Designing a minibinder against ParE

The target is the bacterial plasmid stabilization system protein ParE.

Target sequence: MAYNVRIMEKAEQDLSEIVTYFTDKLCNPKAAESLLEEFLEEKNNISDNPYMYPLSNDSVLQSEGYHRFLFKKNYIALYLIDDNEKEVYIMRIFYAKRDYANLI

Starting binder sequence: DLVDASFSLYFLLFPVLMQNTGNPDLSEKYKPKFEKIIQEYKEAIKKNDDKEFRKKAEQKAEKKFEKLFKEAKKEAKELQ

A model of the two together, with the target as the first chain:
């Protein structure tokens, strides 16, 4: 049974900032669309199987139950799974080369 | 409340698609259809606060957004 995947408010802001960077700073709305479509594809994948991607490599995030997927080469989405409610919560989205463990 | 809704990604994705087309006729055609899905969802959840009912209304809206986005993207590609 598919999980309902929610993009939490902070993750929505993270994603909006990335999109604005591509559209406004890079003047590249095609790349912004590609990024969003890859994210949509992964959102659909974890809806069908929230456990398909591993726990975070960061020991603190892993101990707190954070799973992660990569999209568009350089971005990581961090998410939590609620099996009781059949929901997935996408909590944050970061540029992968950043030390995102301290930003959560 | 539209924050944290499962279909909220389309609020970023759809404007970016329209920006990429650069076609005001296409934006004019699809914007009202997008807004209609939002209004239908809002009306549905106004009637019933039940958690399971709202989850189903959310899923229905998401399927409608997915269909609309695929239609818009196909039309946008045909105009290139």
């Amino acid at each position: 049974m598919a999980y309902n995947v929610r993009i939490m408010e902070k993750a929505e802001q993270d994603l909006s900032e990335i999109v604005t960077y591509f559209t406004d700073k890079l003047c590249n709305p095609k790349a912004a669309e590609s990024l969003l479509e890859e994210f949509l594809e992964e959102k659909n994948n974890i809806s069908d199987n929230p456990y398909m991607y591993p726990l975070s490599n960061d020991s603190v995030l892993q101990s707190e139950g954070y799973h992660r997927f990569l999209f568009k080469k350089n971005y990581i989405a961090l998410y939590l799974i609620d099996d009781n409610e059949k929901e997935v919560y996408i909590m944050r989205i970061f540029y992968a080369k950043r030390d995102y463990a301290n930003l959560i | 409340d539209l924050v944290d809704a499962s279909f909220s990604l389309y609020f970023l994705l759809f404007p970016v698609l329209m920006q990429n087309t650069g076609n005001p006729d296409l934006s004019e055609k699809y914007k009202p259809k997008f807004e209609k899905i939002i209004q239908e969802y809002k009306e549905a959840i106004k009637k019933n606060d039940d958690k399971e009912f709202r989850k189903k209304a959310e899923q229905k809206a998401e399927k409608k957004f997915e269909k609309l986005f695929k239609e818009a993207k196909k039309e946008a590609k045909e105009l290139q």

Every structure and outcome here comes from computational prediction of the binding interface, and none has been measured.

The starting binder is our first parent sequence, the design to beat. Its loop residue D4 touches target M8 and forms backbone-mediated hydrogen bonds with R6 and E9, while binder S6 bonds through its backbone to target K43. Does mutating D to G at position 4 and S to W at position 6 strengthen or weaken the complex?

Prediction: Weakens it greatly. G4 only grazes target V5 and R6, and W6 finds no lasting partner. New contacts from binder A5 to target V5 and I7 apparently cannot replace those lost, though either mutation could be responsible.

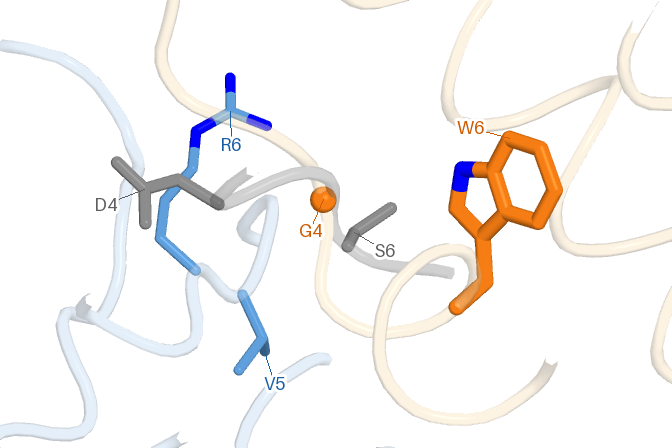
D to G at position 4 and S to W at position 6 near target V5 and R6, with the old binder overlaid on the new pose (old side chains gray, new orange, target residues blue). In every panel, a dashed line is a polar contact in that particular model; the text counts only contacts that most of the models share.

Alongside D4, consider binder L13, which rests against target L36 from helix 1. Would a candidate with D to H at position 4 and L to M at position 13 be preferred over the parent sequence?

Prediction: No; neither binds better, so the parent sequence stays. H4 keeps the backbone bond to target R6 but loses the bond to E9, while M13 reaches target L36, E37 and L40. The mutations may each be tolerated, or may cancel out.

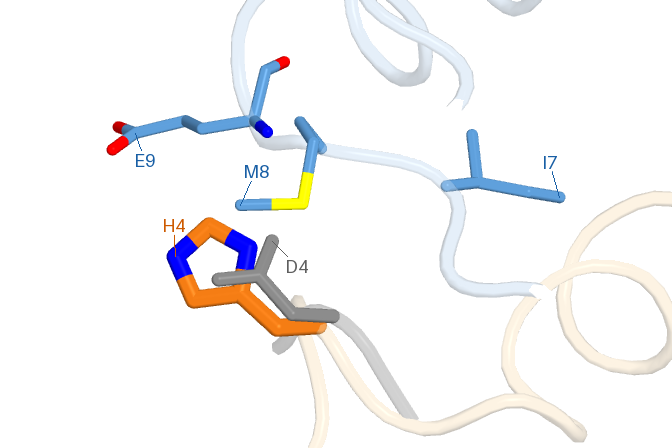
D to H at position 4, with target I7, M8 and E9.

Binder S8, in helix 1, only brushes target I7 and E12. Does S to H at position 8 weaken binding?

Prediction: Yes, it does. H8 hardly reaches target E12, and binder V3 and D4 lose contacts with target E9, R6 and M8. The mostly uncharged ring may disturb the neighboring loop while offering little in return.

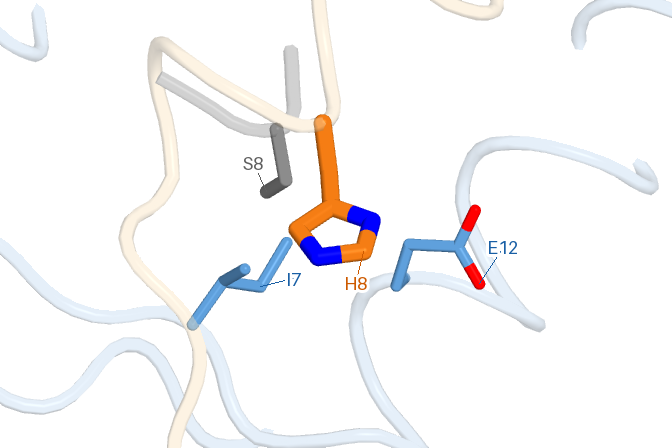
S to H at position 8, with target I7 and E12.

Take the same lightly engaged serine. With S to R at position 8, is binding tightened or loosened?

Prediction: Tightened, by the look of it, and this candidate becomes the parent sequence. R8 lies against target E12 in a salt bridge, probably because arginine has the reach and positive charge that serine and histidine lack. The binder's loop also resettles: V3 takes over the backbone bond to target R6, and D4 pairs backbone to backbone with target I7.

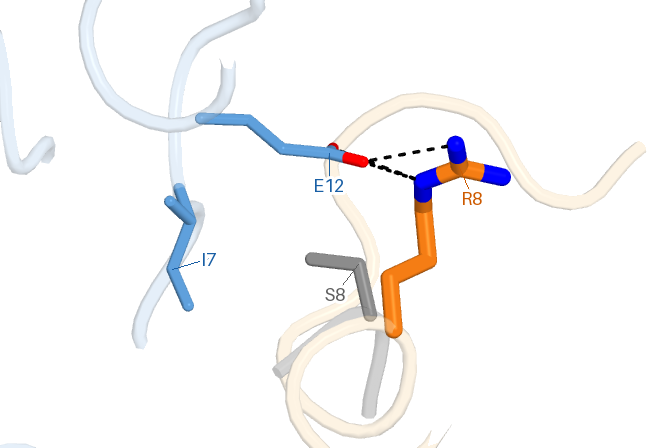
S to R at position 8, with target I7 and E12.

Binder E43, in helix 2, has no consistent contact with ParE. A quick question: does E to K at position 43 improve binding?

Prediction: No, binding stays about the same, and the mutation is not kept. The lysine finds no partner either, which likely explains why reversing this charge matters so little.

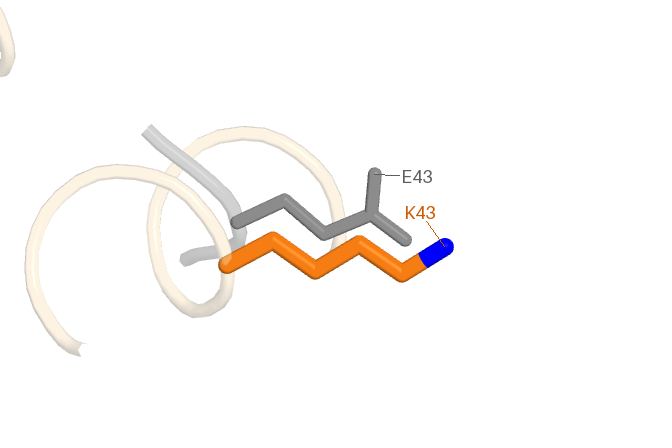
E to K at position 43, with no target residue near enough to draw.

In the binder's loop, A5 skims target R6, and in helix 1, L17 skims target E33. Do A to P at position 5 and L to R at position 17 strengthen or weaken the complex?

Prediction: They weaken it greatly. R17 gains a salt bridge with target E37, but the loop loses its backbone bonds to target R6 and I7. Proline's restricted backbone may be the cause, although neither mutation is tested alone.

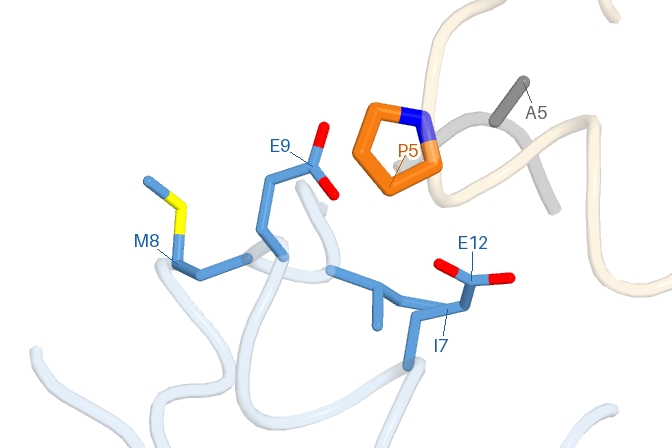
A to P at position 5, with target I7, M8, E9 and E12 and the old binder overlaid on the new pose.

From helix 3, binder E58 forms a salt bridge with target R6. Would a candidate with E to Q at position 58 be preferred?

Prediction: No, the parent sequence binds far better. Q58 merely grazes target N4, and the salt bridge disappears along with the loop's backbone bonds to target R6 and I7. Glutamine is about the size of glutamate, so charge seems to be what matters, perhaps by holding R6 where the loop can meet it.

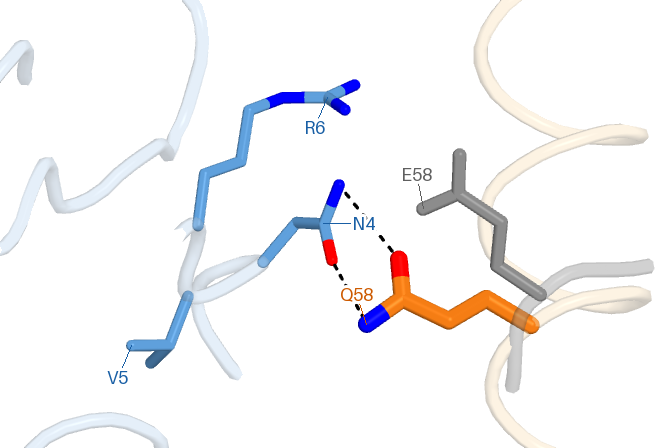
E to Q at position 58, with target N4, V5 and R6.

Binder L13 now sits against target E33, L36 and E37, and binder K73, in helix 3, forms salt bridges with those glutamates. Do L to I at position 13 and K to D at position 73 weaken binding?

Prediction: Yes, severely. I13 touches target L36 and L40, D73 puts a negative charge beside target E37, and the binder shifts its position. Repulsion is a plausible cause, but isoleucine's branching near the backbone could contribute.

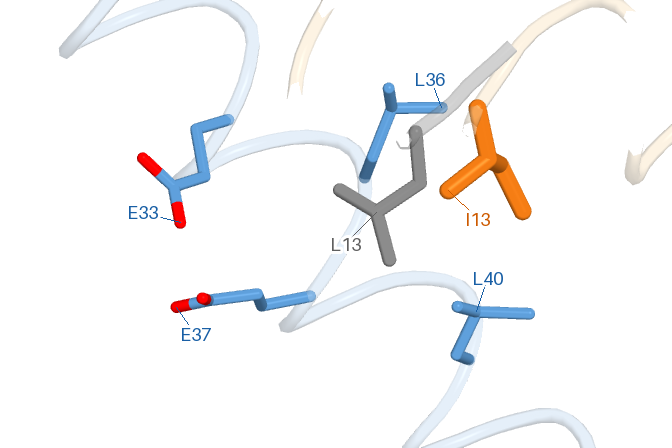
L to I at position 13, with target E33, L36, E37 and L40.

Stay with binder L13 and its patch of target E33, L36 and E37. With L to Y at position 13, is binding tightened or loosened?

Prediction: Much loosened, by the look of it. Y13 keeps those neighbors, adds target L40 and hydrogen-bonds to E37, yet the loop's backbone bonds to target R6 and I7 vanish. Making room for the rigid ring may unseat the binder elsewhere, outweighing the local gains.

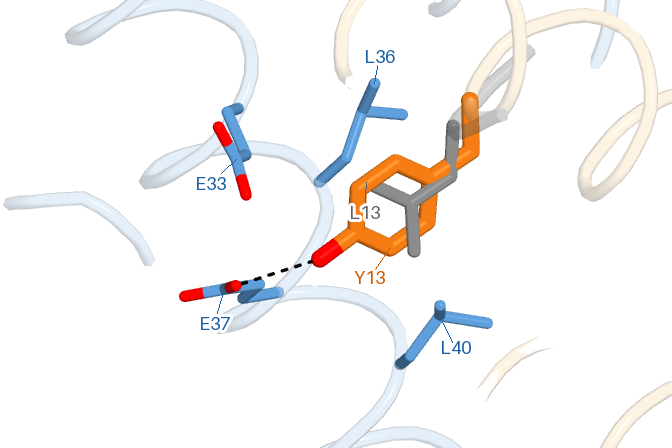
L to Y at position 13, with target E33, L36, E37 and L40.

Farther along helix 1, binder Q19 leans on target P29. Does Q to V at position 19 make it bind better?

Prediction: No, binding stays about the same, and the parent sequence is retained. V19 also rests on target P29, suggesting that this contact does not need glutamine's amide.

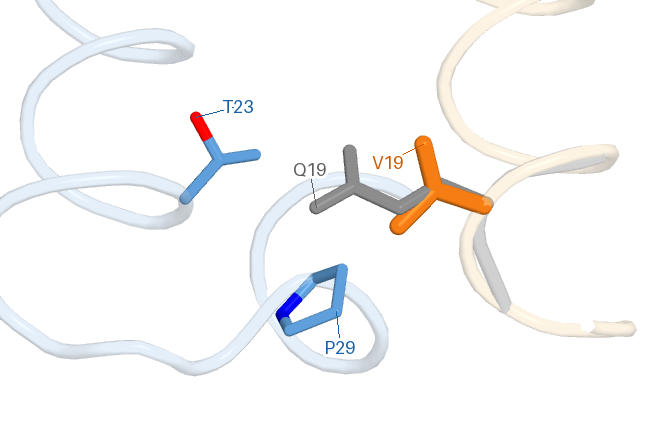
Q to V at position 19, with target T23 and P29.

Binder V3 and E58 both engage target R6, through a backbone hydrogen bond and a salt bridge respectively. Do V to S at position 3 and E to Q at position 58 strengthen or weaken the complex?

Prediction: They weaken it sharply. S3 moves against target E9, and Q58 has no stable partner. Binder D4 picks up a salt bridge with target R6 but loses its bond to I7. Since Q58 is very costly alone, it may account for the loss, and S3 brings no rescue.

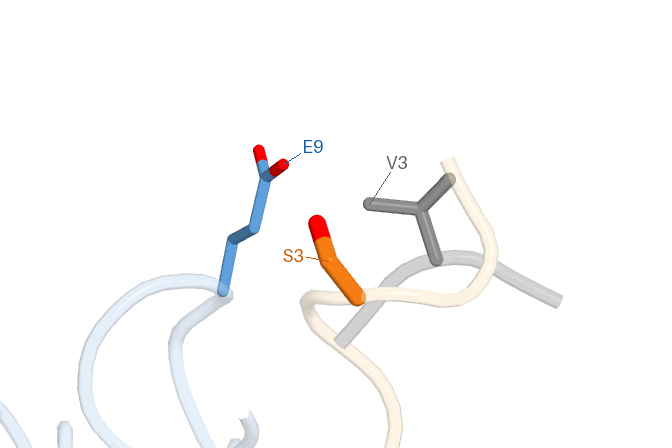
V to S at position 3, with target E9.

On helix 1, binder Y10 lies against target L40, and binder Q19 against target P29. Would a candidate with Y to I at position 10 and Q to S at position 19 be preferred?

Prediction: No, the parent sequence binds far better. The candidate cannot be placed reliably on ParE, so contacts cannot explain the result or separate the mutations.

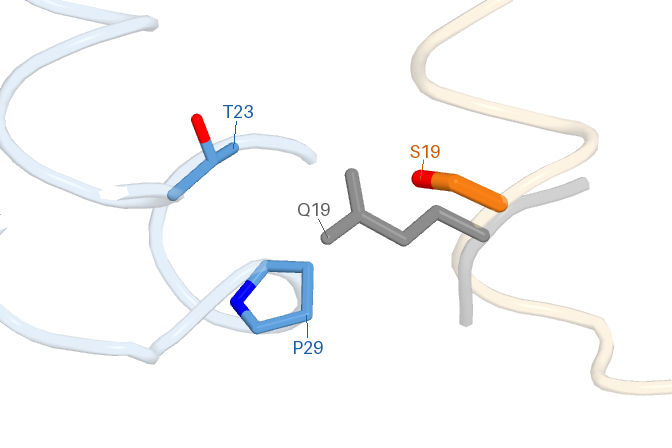
Q to S at position 19, with target T23 and P29 and the candidate overlaid on the parent's pose.

Return to binder E58 and its salt bridge with target R6. Does E to H at position 58 weaken binding?

Prediction: Yes, greatly. H58 hydrogen-bonds to target N4, but the salt bridge and the loop's backbone bonds to target R6 and I7 are gone. As with glutamine, the missing negative charge is the likely reason.

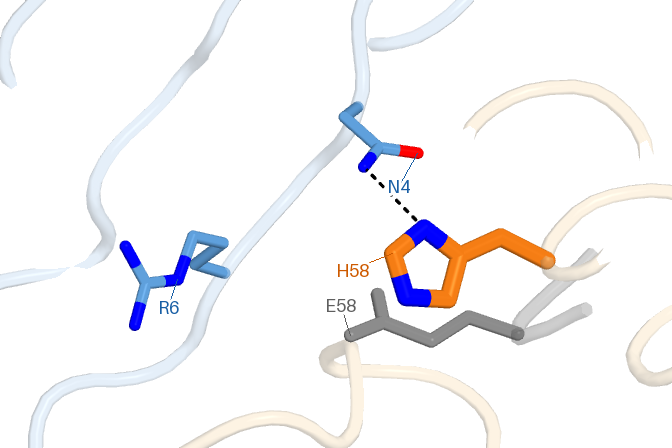
E to H at position 58, with target N4 and R6.

Binder K73 pairs with the acidic target residues E33 and E37. With K to H at position 73, is binding tightened or loosened?

Prediction: Much loosened, it appears. No dependable bound arrangement emerges, leaving no new contacts to inspect. Histidine, shorter and mostly neutral, presumably cannot sustain lysine's salt bridges.

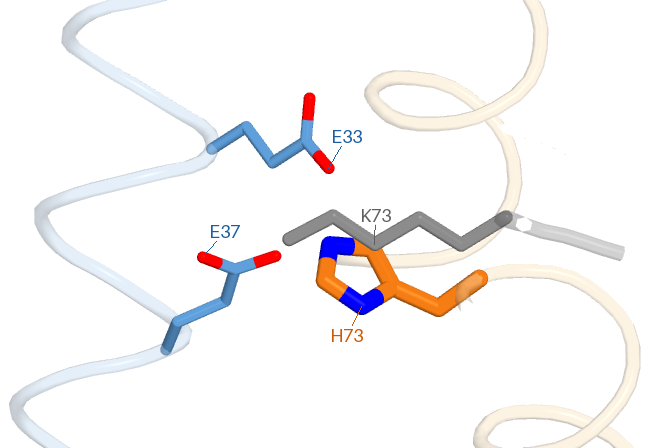
K to H at position 73, with target E33 and E37.

Binder L9, early in helix 1, nestles against target I7, F39 and L40, while binder E66, in helix 3, has no regular partner on ParE. Do L to P at position 9 and E to D at position 66 improve binding?

Prediction: Yes, binding goes up, and both mutations enter the parent sequence. P9 covers the same hydrophobic patch, and D66 remains unengaged. Binder D4, S6 and E58 gain hydrogen bonds to target E9, K43 and N4 respectively. Proline often suits the start of a helix and may help set the adjoining loop, but its effect cannot be separated from that of D66.

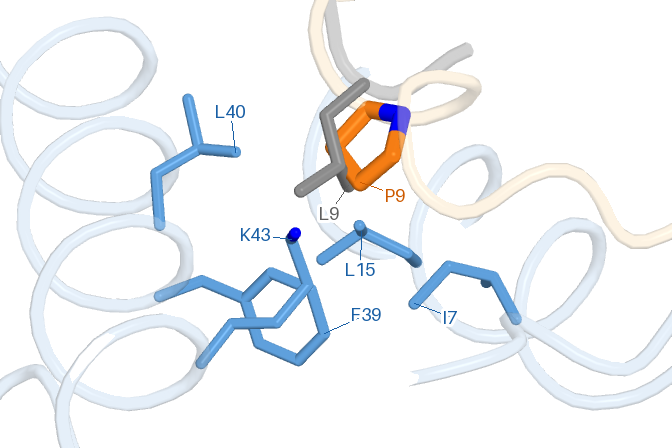
L to P at position 9, with target I7, L15, F39, L40 and K43.

In this parent sequence, binder A5 lightly brushes target R6 and I7, and binder L17 brushes target E33. Do A to P at position 5 and L to R at position 17 strengthen or weaken the complex here?

Prediction: They weaken it greatly, as before, and are not kept. P5 presses on target R6, and R17 forms salt bridges with target E33 and E37, yet the loop's backbone bonds to target R6 and I7 are lost again. Extra charge pairs seem a poor trade for those bonds.

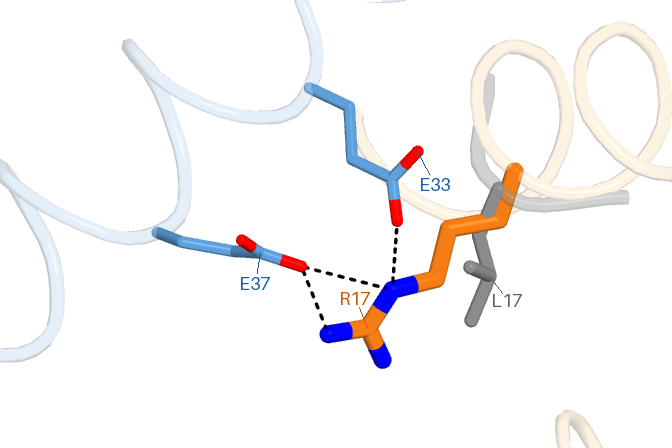
L to R at position 17, with target E33 and E37.

The best design overall carries S to R at position 8, L to P at position 9 and E to D at position 66. It is predicted to bind far better than the starting binder, with a confidently modelled interface.

Final binder sequence: DLVDASFRPYFLLFPVLMQNTGNPDLSEKYKPKFEKIIQEYKEAIKKNDDKEFRKKAEQKAEKKFDKLFKEAKKEAKELQ

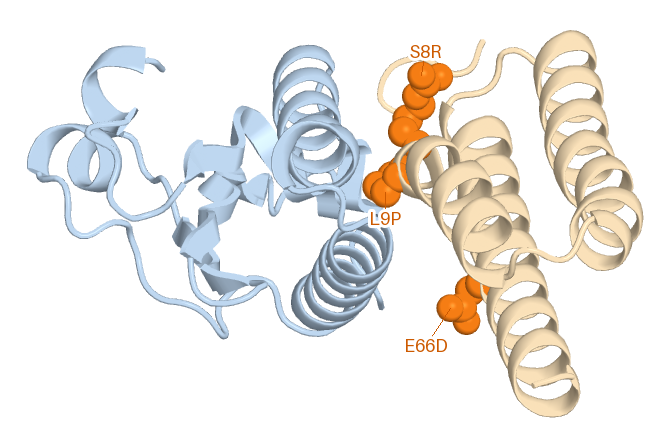
The whole final complex, with the target pale blue, the binder pale orange and side chains that differ from the start as orange spheres.

So what does ParE want from a binder? The predictions favor matched charges: arginine at binder position 8 for target E12, glutamate at 58 for target R6, and lysine at 73 for target E33 and E37. They also favor a loop at binder positions 3 to 6 whose backbone bonds to target R6, I7 and K43. Helix 1 supplies the hydrophobic face, with binder P9, Y10, L12 and L13 covering target I7, L15, L36, F39 and L40. Binder N20, K51, K55 and E62 add polar contacts whose importance is untested, while valine at 19 and lysine at 43 appear tolerated.

The predictions argue against removing the charge at binder position 58 or 73, and against histidine at 8 or tyrosine at 13. Glycine at 4 with tryptophan at 6, proline at 5 with arginine at 17, and isoleucine at 10 with serine at 19 are disfavored as pairs. Above all, they favor new contacts that leave the loop's backbone seated against the target.